# Reshaping a nanobody interface on ribosomal protein mL49

The nanobody covered two helices and the adjoining loops of the large ribosomal subunit protein mL49 from Mucoromycotina, a surface mixing hydrophobic, acidic and amide side chains. All structures, and all gains, losses and ties in binding, were computed rather than measured.

Target sequence, possibly a single domain: MLRSIISSGLIKRSFSSAKEPAYVVARTSNQSLPVYSEIKNGGTQQLTIIRRIQGDAEALKTEMAALFPDAPKNHIKVNPTNNHIIIKGLYVNELKQWLANKGF

Starting nanobody: QVQLQESGGGLVQAGGSLRLSCAASEHIFNNYNMGWFRQAPGKEREFVAAIFPRIDVTYYADSVKGRFTISRDNAKRTQYLQMSSLKPEDTAVYYCAALRDISLREFIRNPDYWGQGTQVTVSS

Co-folded model of the target and the binder:
Amino acid sequence: MLRSIISSGLIKRSFSSAKEPAYVVARTSNQSLPVYSEIKNGGTQQLTIIRRIQGDAEALKTEMAALFPDAPKNHIKVNPTNNHIIIKGLYVNELKQWLANKGF
Amino acid sequence: QVQLQESGGGLVQAGGSLRLSCAASEHIFNNYNMGWFRQAPGKEREFVAAIFPRIDVTYYADSVKGRFTISRDNAKRTQYLQMSSLKPEDTAVYYCAALRDISLREFIRNPDYWGQGTQVTVSS
Repeated sequence: MLRSIISSGLIKRSFSSAKEPAYVVARTSNQSLPVYSEIKNGGTQQLTIIRRIQGDAEALKTEMAALFPDAPKNHIKVNPTNNHIIIKGLYVNELKQWLANKGF
Repeated sequence: QVQLQESGGGLVQAGGSLRLSCAASEHIFNNYNMGWFRQAPGKEREFVAAIFPRIDVTYYADSVKGRFTISRDNAKRTQYLQMSSLKPEDTAVYYCAALRDISLREFIRNPDYWGQGTQVTVSS
């Protein structure tokens, strides 16, 4: 009880200038970013999928929403079963480069 | 109303250099991806280069890679195409273009805005 109060205060002071990342996108063994296309319905349904997300995929989705300011609400979704992000459209190369620029 | 305005075209000798400018409205410069196309007489318009600031990526066509450099000046709301090692084959009208979406494929296929073009002529 006393230790947890002290730890919370010390942790808050320790993190005032640095933050633990909410997520990490882990590269494959080939050092590639795990961004893939999926084409369905004879080519009329085109998706981009981000895999290997460790942590809060909803935080990543929120950051990605800024890349698509005019898109409808369901343009990006998190699959809660496997923690993947699914984006409508083909953005594999663009999102790989964006993730690399974020430091992943 | 003019959203994109090219300038800096002209006549230059082969091997020379030229810098094109594209001044953009505040709305376009701050919210759109921008780049360059060119069209030689009797040929289809082709992609040259683009900057996509939202994803921090720069693209070049293979035919100009290593010779052309695209850049931005935020204070002047202007994008530049620095062309070096110019060849007669680079002779064309150069167009500035802009797209809202981050898709390079859509930029190449159907940008939202076009400038009026500036002539570049490379003599031997």

Numbering runs sequentially along each chain, without an antibody scheme. The nanobody's CDR2 met the target's Leu67, Pro69 and the helix bearing Glu94, Gln97, Trp98 and Asn101. CDR3 lay along target residues 67 to 70, Tyr91 and Glu94. Every change was made in the nanobody, and each design was compared with the reference, the best design up to that point.

## Design 1: Leu99Ile + Asp101Ser

In CDR3, Leu99 had no lasting target contact, while Asp101 rested against the target's Tyr91 and hydrogen-bonded to it. The variant was predicted to lower affinity. Neither new residue engaged the target, suggesting that serine was too short to replace the carboxylate.

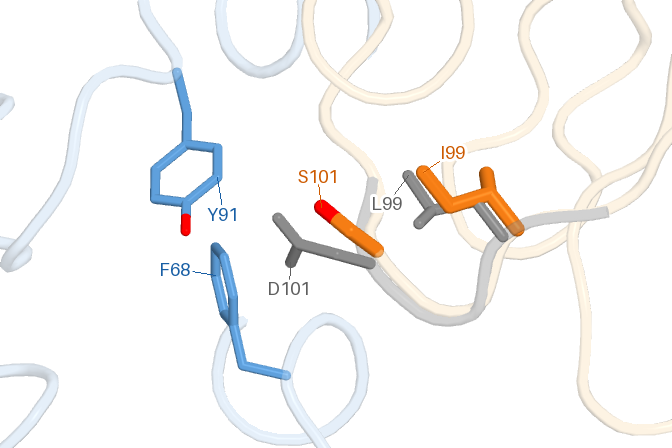
Leu99Ile + Asp101Ser near target Phe68 and Tyr91, with old side chains gray, new ones orange and target residues blue. In every panel, a dashed line is a polar contact in that particular model; only those that persist from model to model count as bonds in the text.

## Design 2: Ile55Tyr + Tyr59His

In CDR2, Ile55 nestled among target Leu67, Glu94 and Trp98, its backbone bonded to Asn101; Tyr59 grazed Glu94 and Gln97. Together, the changes brought a large predicted loss of binding. No reliable complex emerged, perhaps because tyrosine overfilled isoleucine's site.

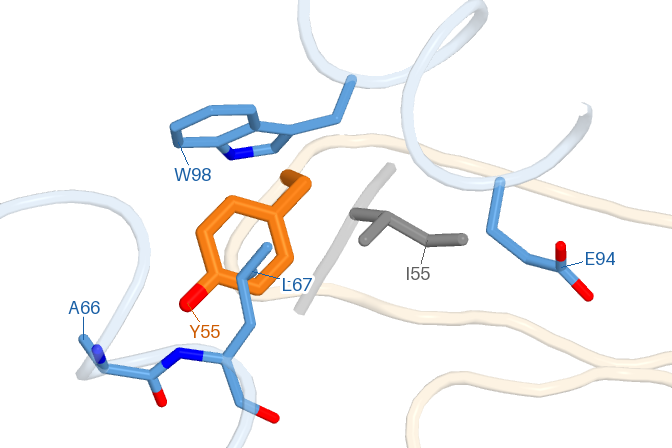
Ile55Tyr beside target Leu67, Glu94 and Trp98.

## Design 3: Asp101Tyr + Ile102Ser

Asp101 bonded to target Tyr91, and Ile102 lay against Leu67, Phe68 and Tyr91. For this pair, computed binding was much lower. The binding position became uncertain, plausibly because a hydrogen bond and a hydrophobic anchor were disturbed at once.

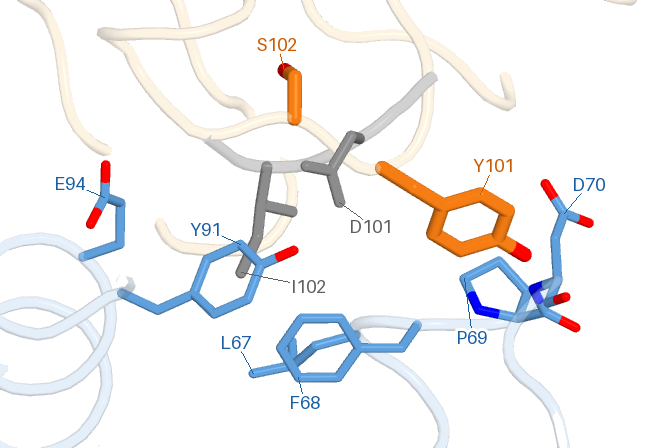
Asp101Tyr + Ile102Ser, overlaid on the earlier complex near target Leu67, Phe68 and Tyr91.

## Design 4: Arg54Phe + Arg100Lys

Arg54 of CDR2 hydrogen-bonded to the target's Leu67 backbone and leaned on Leu67 and Pro69. Arg100 of CDR3 touched Pro69 and formed a salt bridge with Asp70. Predicted binding went down sharply, with no dependable pose. Lysine kept the charge, but phenylalanine could not donate arginine's hydrogen bond, one possible cause.

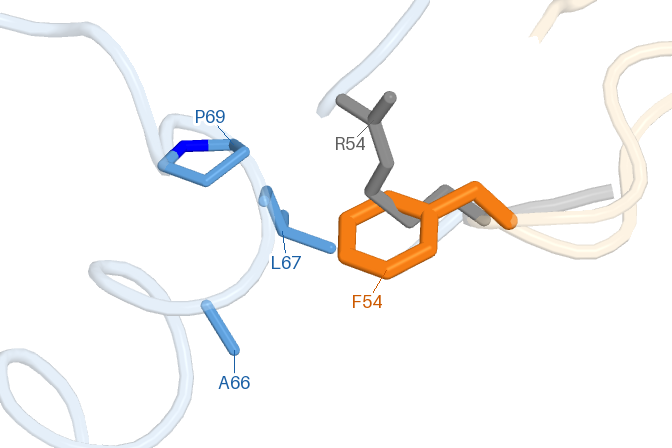
Arg54Phe beside target Ala66, Leu67 and Pro69.

## Design 5: Met34Ile + Leu104Phe

Met34 of CDR1 made no sustained target contact, and Leu104 of CDR3 bonded to target Glu94 through its backbone. The model judged this binder likely tighter, and it became the reference. Both positions kept the same contacts, leaving the gain unexplained and attributable to neither change alone.

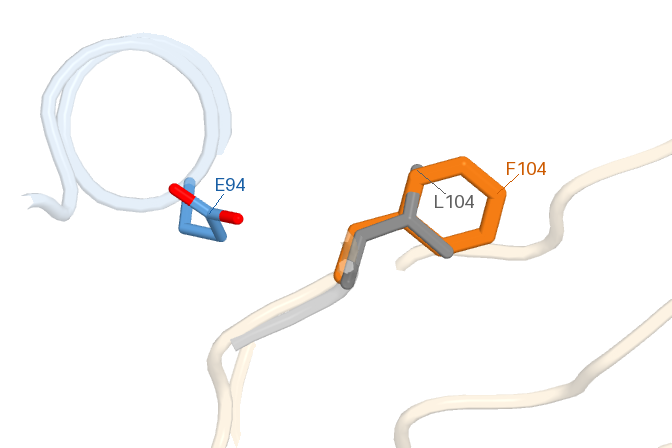
Leu104Phe beside target Glu94.

## Design 6: Asp56Pro + Phe104Ser

The backbones of Asp56, in CDR2, and Phe104 bonded to target Asn101 and Glu94, respectively. The changes greatly lowered predicted affinity. No trustworthy pose remained; proline, which lacks an amide hydrogen, may have disrupted CDR2, while serine removed considerable bulk from CDR3.

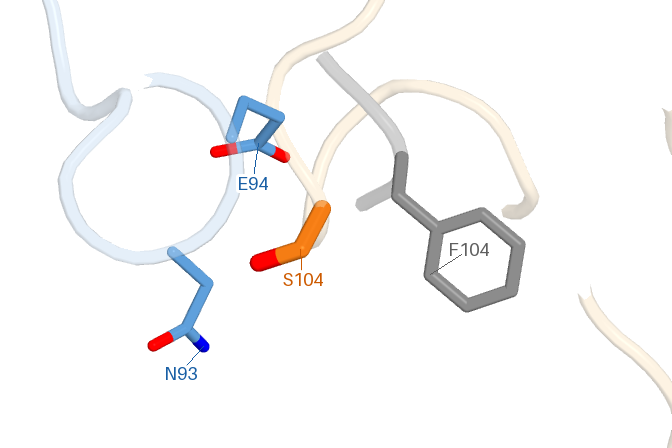
Phe104Ser, overlaid on the earlier complex near target Asn93 and Glu94.

## Design 7: Leu99His

Leu99 still stood clear of the target. The variant was classed as enhancing predicted affinity and became the reference. Histidine made no steady contact either, so any benefit was presumably indirect, perhaps through the shape of CDR3.

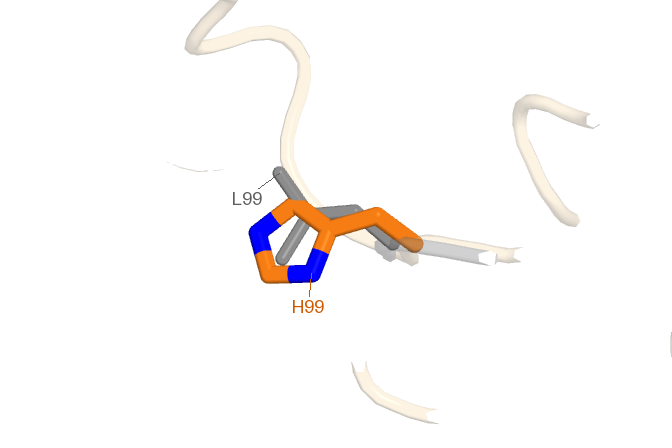
Leu99His, with no target residue close enough to draw.

## Design 8: Arg54Trp

Arg54 lay along target Leu67 and Pro69, bonding to the Leu67 backbone. With tryptophan there, the expected result was a severe loss of binding. The complex could not be placed reliably, suggesting that a rigid ring could not reproduce arginine's flexible reach.

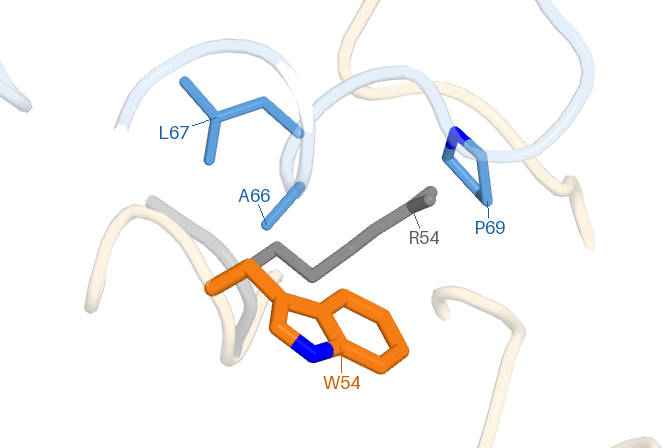
Arg54Trp beside target Ala66, Leu67 and Pro69.

## Design 9: Asn31Thr

Asn31 of CDR1 had no persistent target contact. For Asn31Thr, predicted binding was about steady, and the reference was retained. Threonine also stayed off the target, consistent with a mild exchange outside the interface.

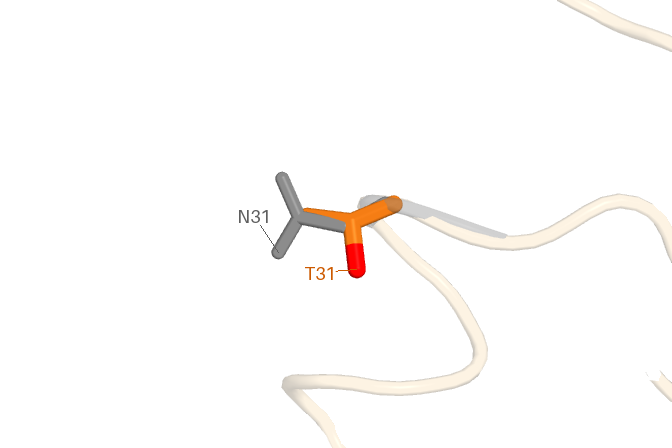
Asn31Thr, with no target residue close enough to draw.

## Design 10: Asp101Ser + Phe104Ile

Asp101 held target Tyr91, and the Phe104 backbone held Glu94. Computed binding fell steeply. Ile104 preserved the backbone bond, but Ser101 only brushed Tyr91, so the missing aspartate bond probably contributed.

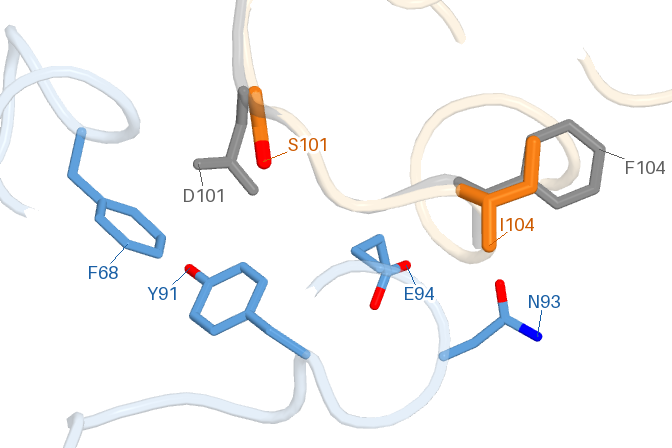
Asp101Ser + Phe104Ile near target Tyr91, Asn93 and Glu94.

## Design 11: Asn31Thr + Tyr59Asp

Asn31 lay away from the target, and Tyr59 just skimmed target Glu94. This binder was modelled as tighter and became the reference. Neither new residue made steady contact, but the nanobody's Phe104 now settled against target Asn93, Glu94 and Gln97. Since Asn31Thr alone had been neutral, Tyr59Asp was the likelier cause, perhaps by making room for the Phe104 ring.

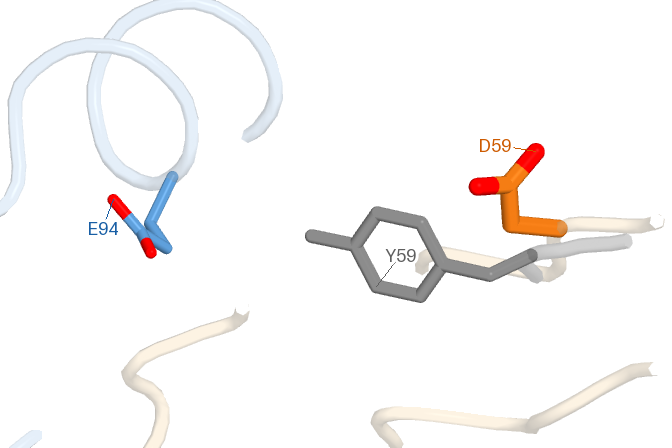
Tyr59Asp near target Glu94.

## Design 12: Asp101Ser + Phe104Ile

Asp101 still bonded to target Tyr91, while Phe104 now spanned Asn93, Glu94 and Gln97. In this background, the pair cut predicted affinity heavily. Ser101 scarcely reached Tyr91, and Ile104 retained only its backbone bond and packing with Glu94. Both smaller side chains apparently left useful surface uncovered.

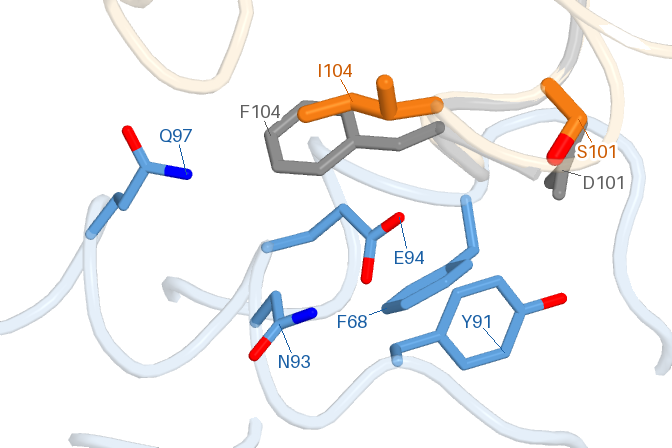
Asp101Ser + Phe104Ile near target Tyr91, Asn93, Glu94 and Gln97.

## Design 13: Val57Met + Ser103Pro

Val57 of CDR2 touched target Gln97, and Ser103 of CDR3 touched Tyr91. The variant was predicted to be strongly affinity-lowering, with no convincing pose. Methionine may have crowded the helix, or proline may have distorted CDR3.

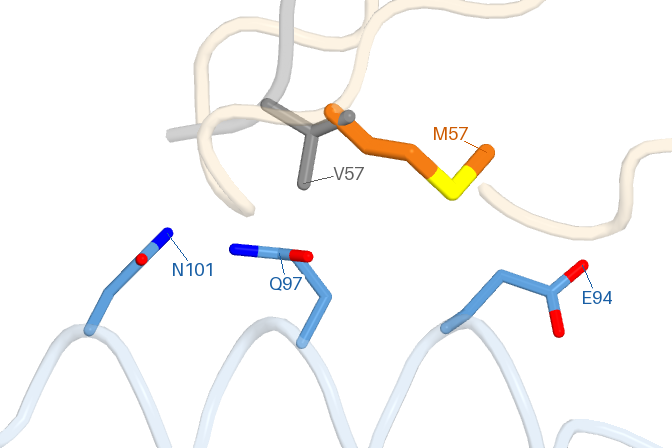
Val57Met beside target Glu94, Gln97 and Asn101.

## Design 14: Phe104Tyr

The Phe104 ring covered target Asn93, Glu94 and Gln97. Adding a hydroxyl resulted in a predicted loss of binding. Only the backbone bond to Glu94 survived, suggesting that the longer, more polar side chain could not settle in the same place.

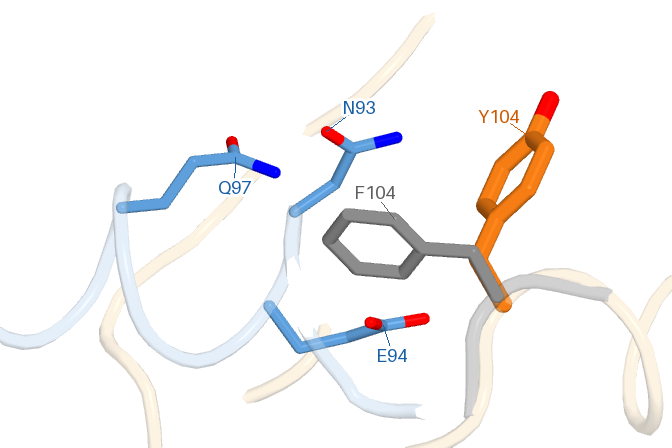
Phe104Tyr beside target Asn93, Glu94 and Gln97.

## Design 15: Val57Thr + Arg105Glu

Val57 rested on target Gln97, and Arg105 of CDR3 lightly touched Glu94. For this pair, modelled binding held roughly level, and the reference stood. Threonine, similar in shape to valine, kept the Gln97 contact and added a hydrogen bond to target Asn101, while Glu105 remained marginal. The extra bond brought no evident net gain.

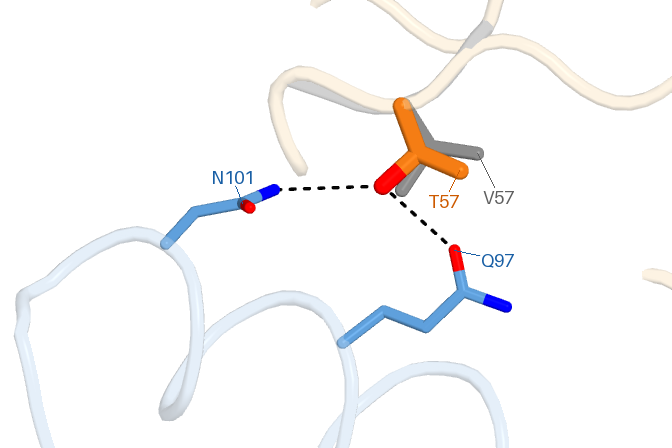
Val57Thr beside target Gln97 and Asn101.

## Design 16: Ile102Asp + Phe104Asn

Ile102 sat against target Phe68 and Tyr91, and Phe104 against Asn93, Glu94 and Gln97. Predicted binding dropped markedly, and the pose became unreliable. Two hydrophobic contacts had been handed to small polar groups, which are probably costly to bury here.

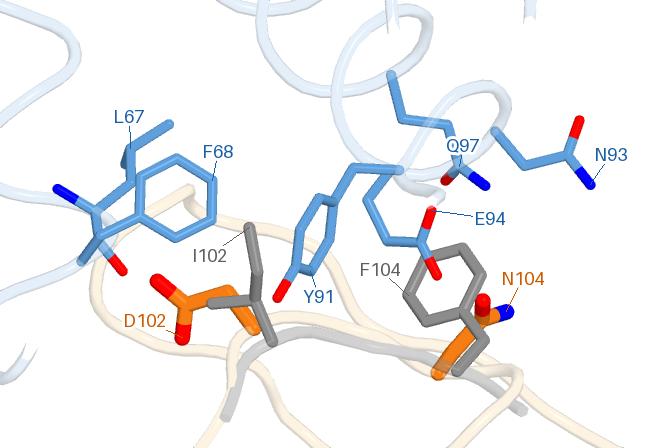
Ile102Asp + Phe104Asn, overlaid on the earlier complex near target Phe68, Tyr91 and Glu94.

## Design 17: Arg54Met + Ile55Phe

Arg54 bonded to the target's Leu67 backbone, and Ile55 fitted among Leu67, Glu94 and Trp98. The binder was computed to be far looser, without a credible complex. Methionine's inability to supply that hydrogen bond, phenylalanine's bulk, or both could have been responsible.

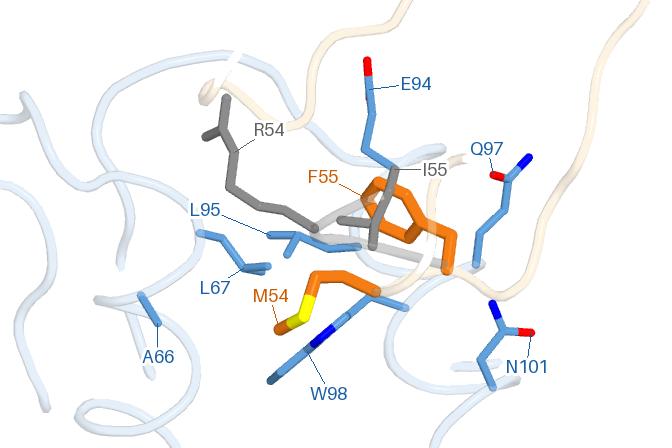
Arg54Met + Ile55Phe near target Leu67, Glu94 and Trp98.

## Design 18: Ser103Arg

Ser103 lay against target Tyr91. The change substantially reduced predicted affinity. Arginine touched both Tyr91 and Glu94, but the nanobody's Asp101 lost its bond and packing with Tyr91, and Phe104 left Asn93. The long side chain seemed to gain its contact by displacing its neighbours.

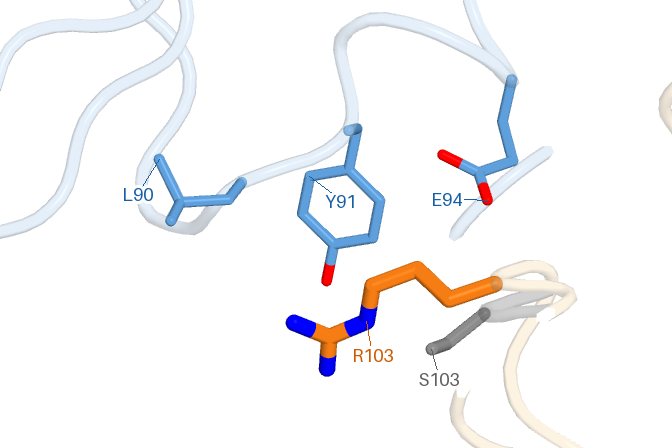
Ser103Arg near target Leu90, Tyr91 and Glu94, with the old binder overlaid on the new pose.

## Design 19: Phe104Lys

Phe104 lay across target Asn93, Glu94 and Gln97. The variant was rated as lowering predicted affinity. Lysine kept only the backbone bond and formed no salt bridge with Glu94; its flexible chain was apparently a poor substitute for the flat ring.

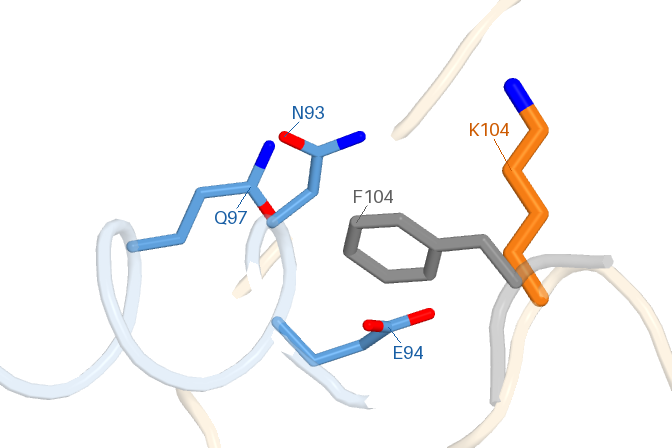
Phe104Lys beside target Asn93, Glu94 and Gln97.

## The final design

Design 11 was the best overall, carrying Asn31Thr + Met34Ile + Tyr59Asp + Leu99His + Leu104Phe. Its interface was modelled with confidence, and it was predicted to bind far better than the starting nanobody.

Final sequence: QVQLQESGGGLVQAGGSLRLSCAASEHIFNTYNIGWFRQAPGKEREFVAAIFPRIDVTDYADSVKGRFTISRDNAKRTQYLQMSSLKPEDTAVYYCAAHRDISFREFIRNPDYWGQGTQVTVSS

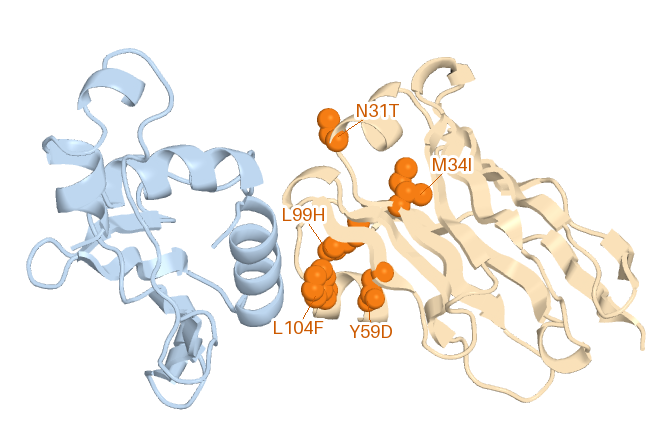
The final complex, with the target pale blue, the nanobody pale orange and the changed side chains as orange spheres.

## What the target asks of a binder

In CDR2, the predictions favored arginine at 54, reaching the target's Leu67 backbone, and isoleucine at 55, fitted against Leu67, Glu94 and Trp98. The backbones of 55 and 56 bonded to target Asn101, and a compact side chain at 57 met Gln97.

In CDR3, they favored aspartate at 101 and a small serine at 103 against target Tyr91, hydrophobic isoleucine at 102 against Phe68 and Tyr91, and phenylalanine at 104 across Asn93, Glu94 and Gln97. Arg100 kept its salt bridge to target Asp70, though its importance was never tested alone. Positions without direct contact, notably 99 and probably 59, also offered gains.

The predictions argued against tryptophan at 54, arginine at 103, and tyrosine or lysine at 104. Less certainly, because these changes came in pairs, they discouraged aromatic rings at 55, proline at 56 or 103, loss of Asp101 and polar residues at 102.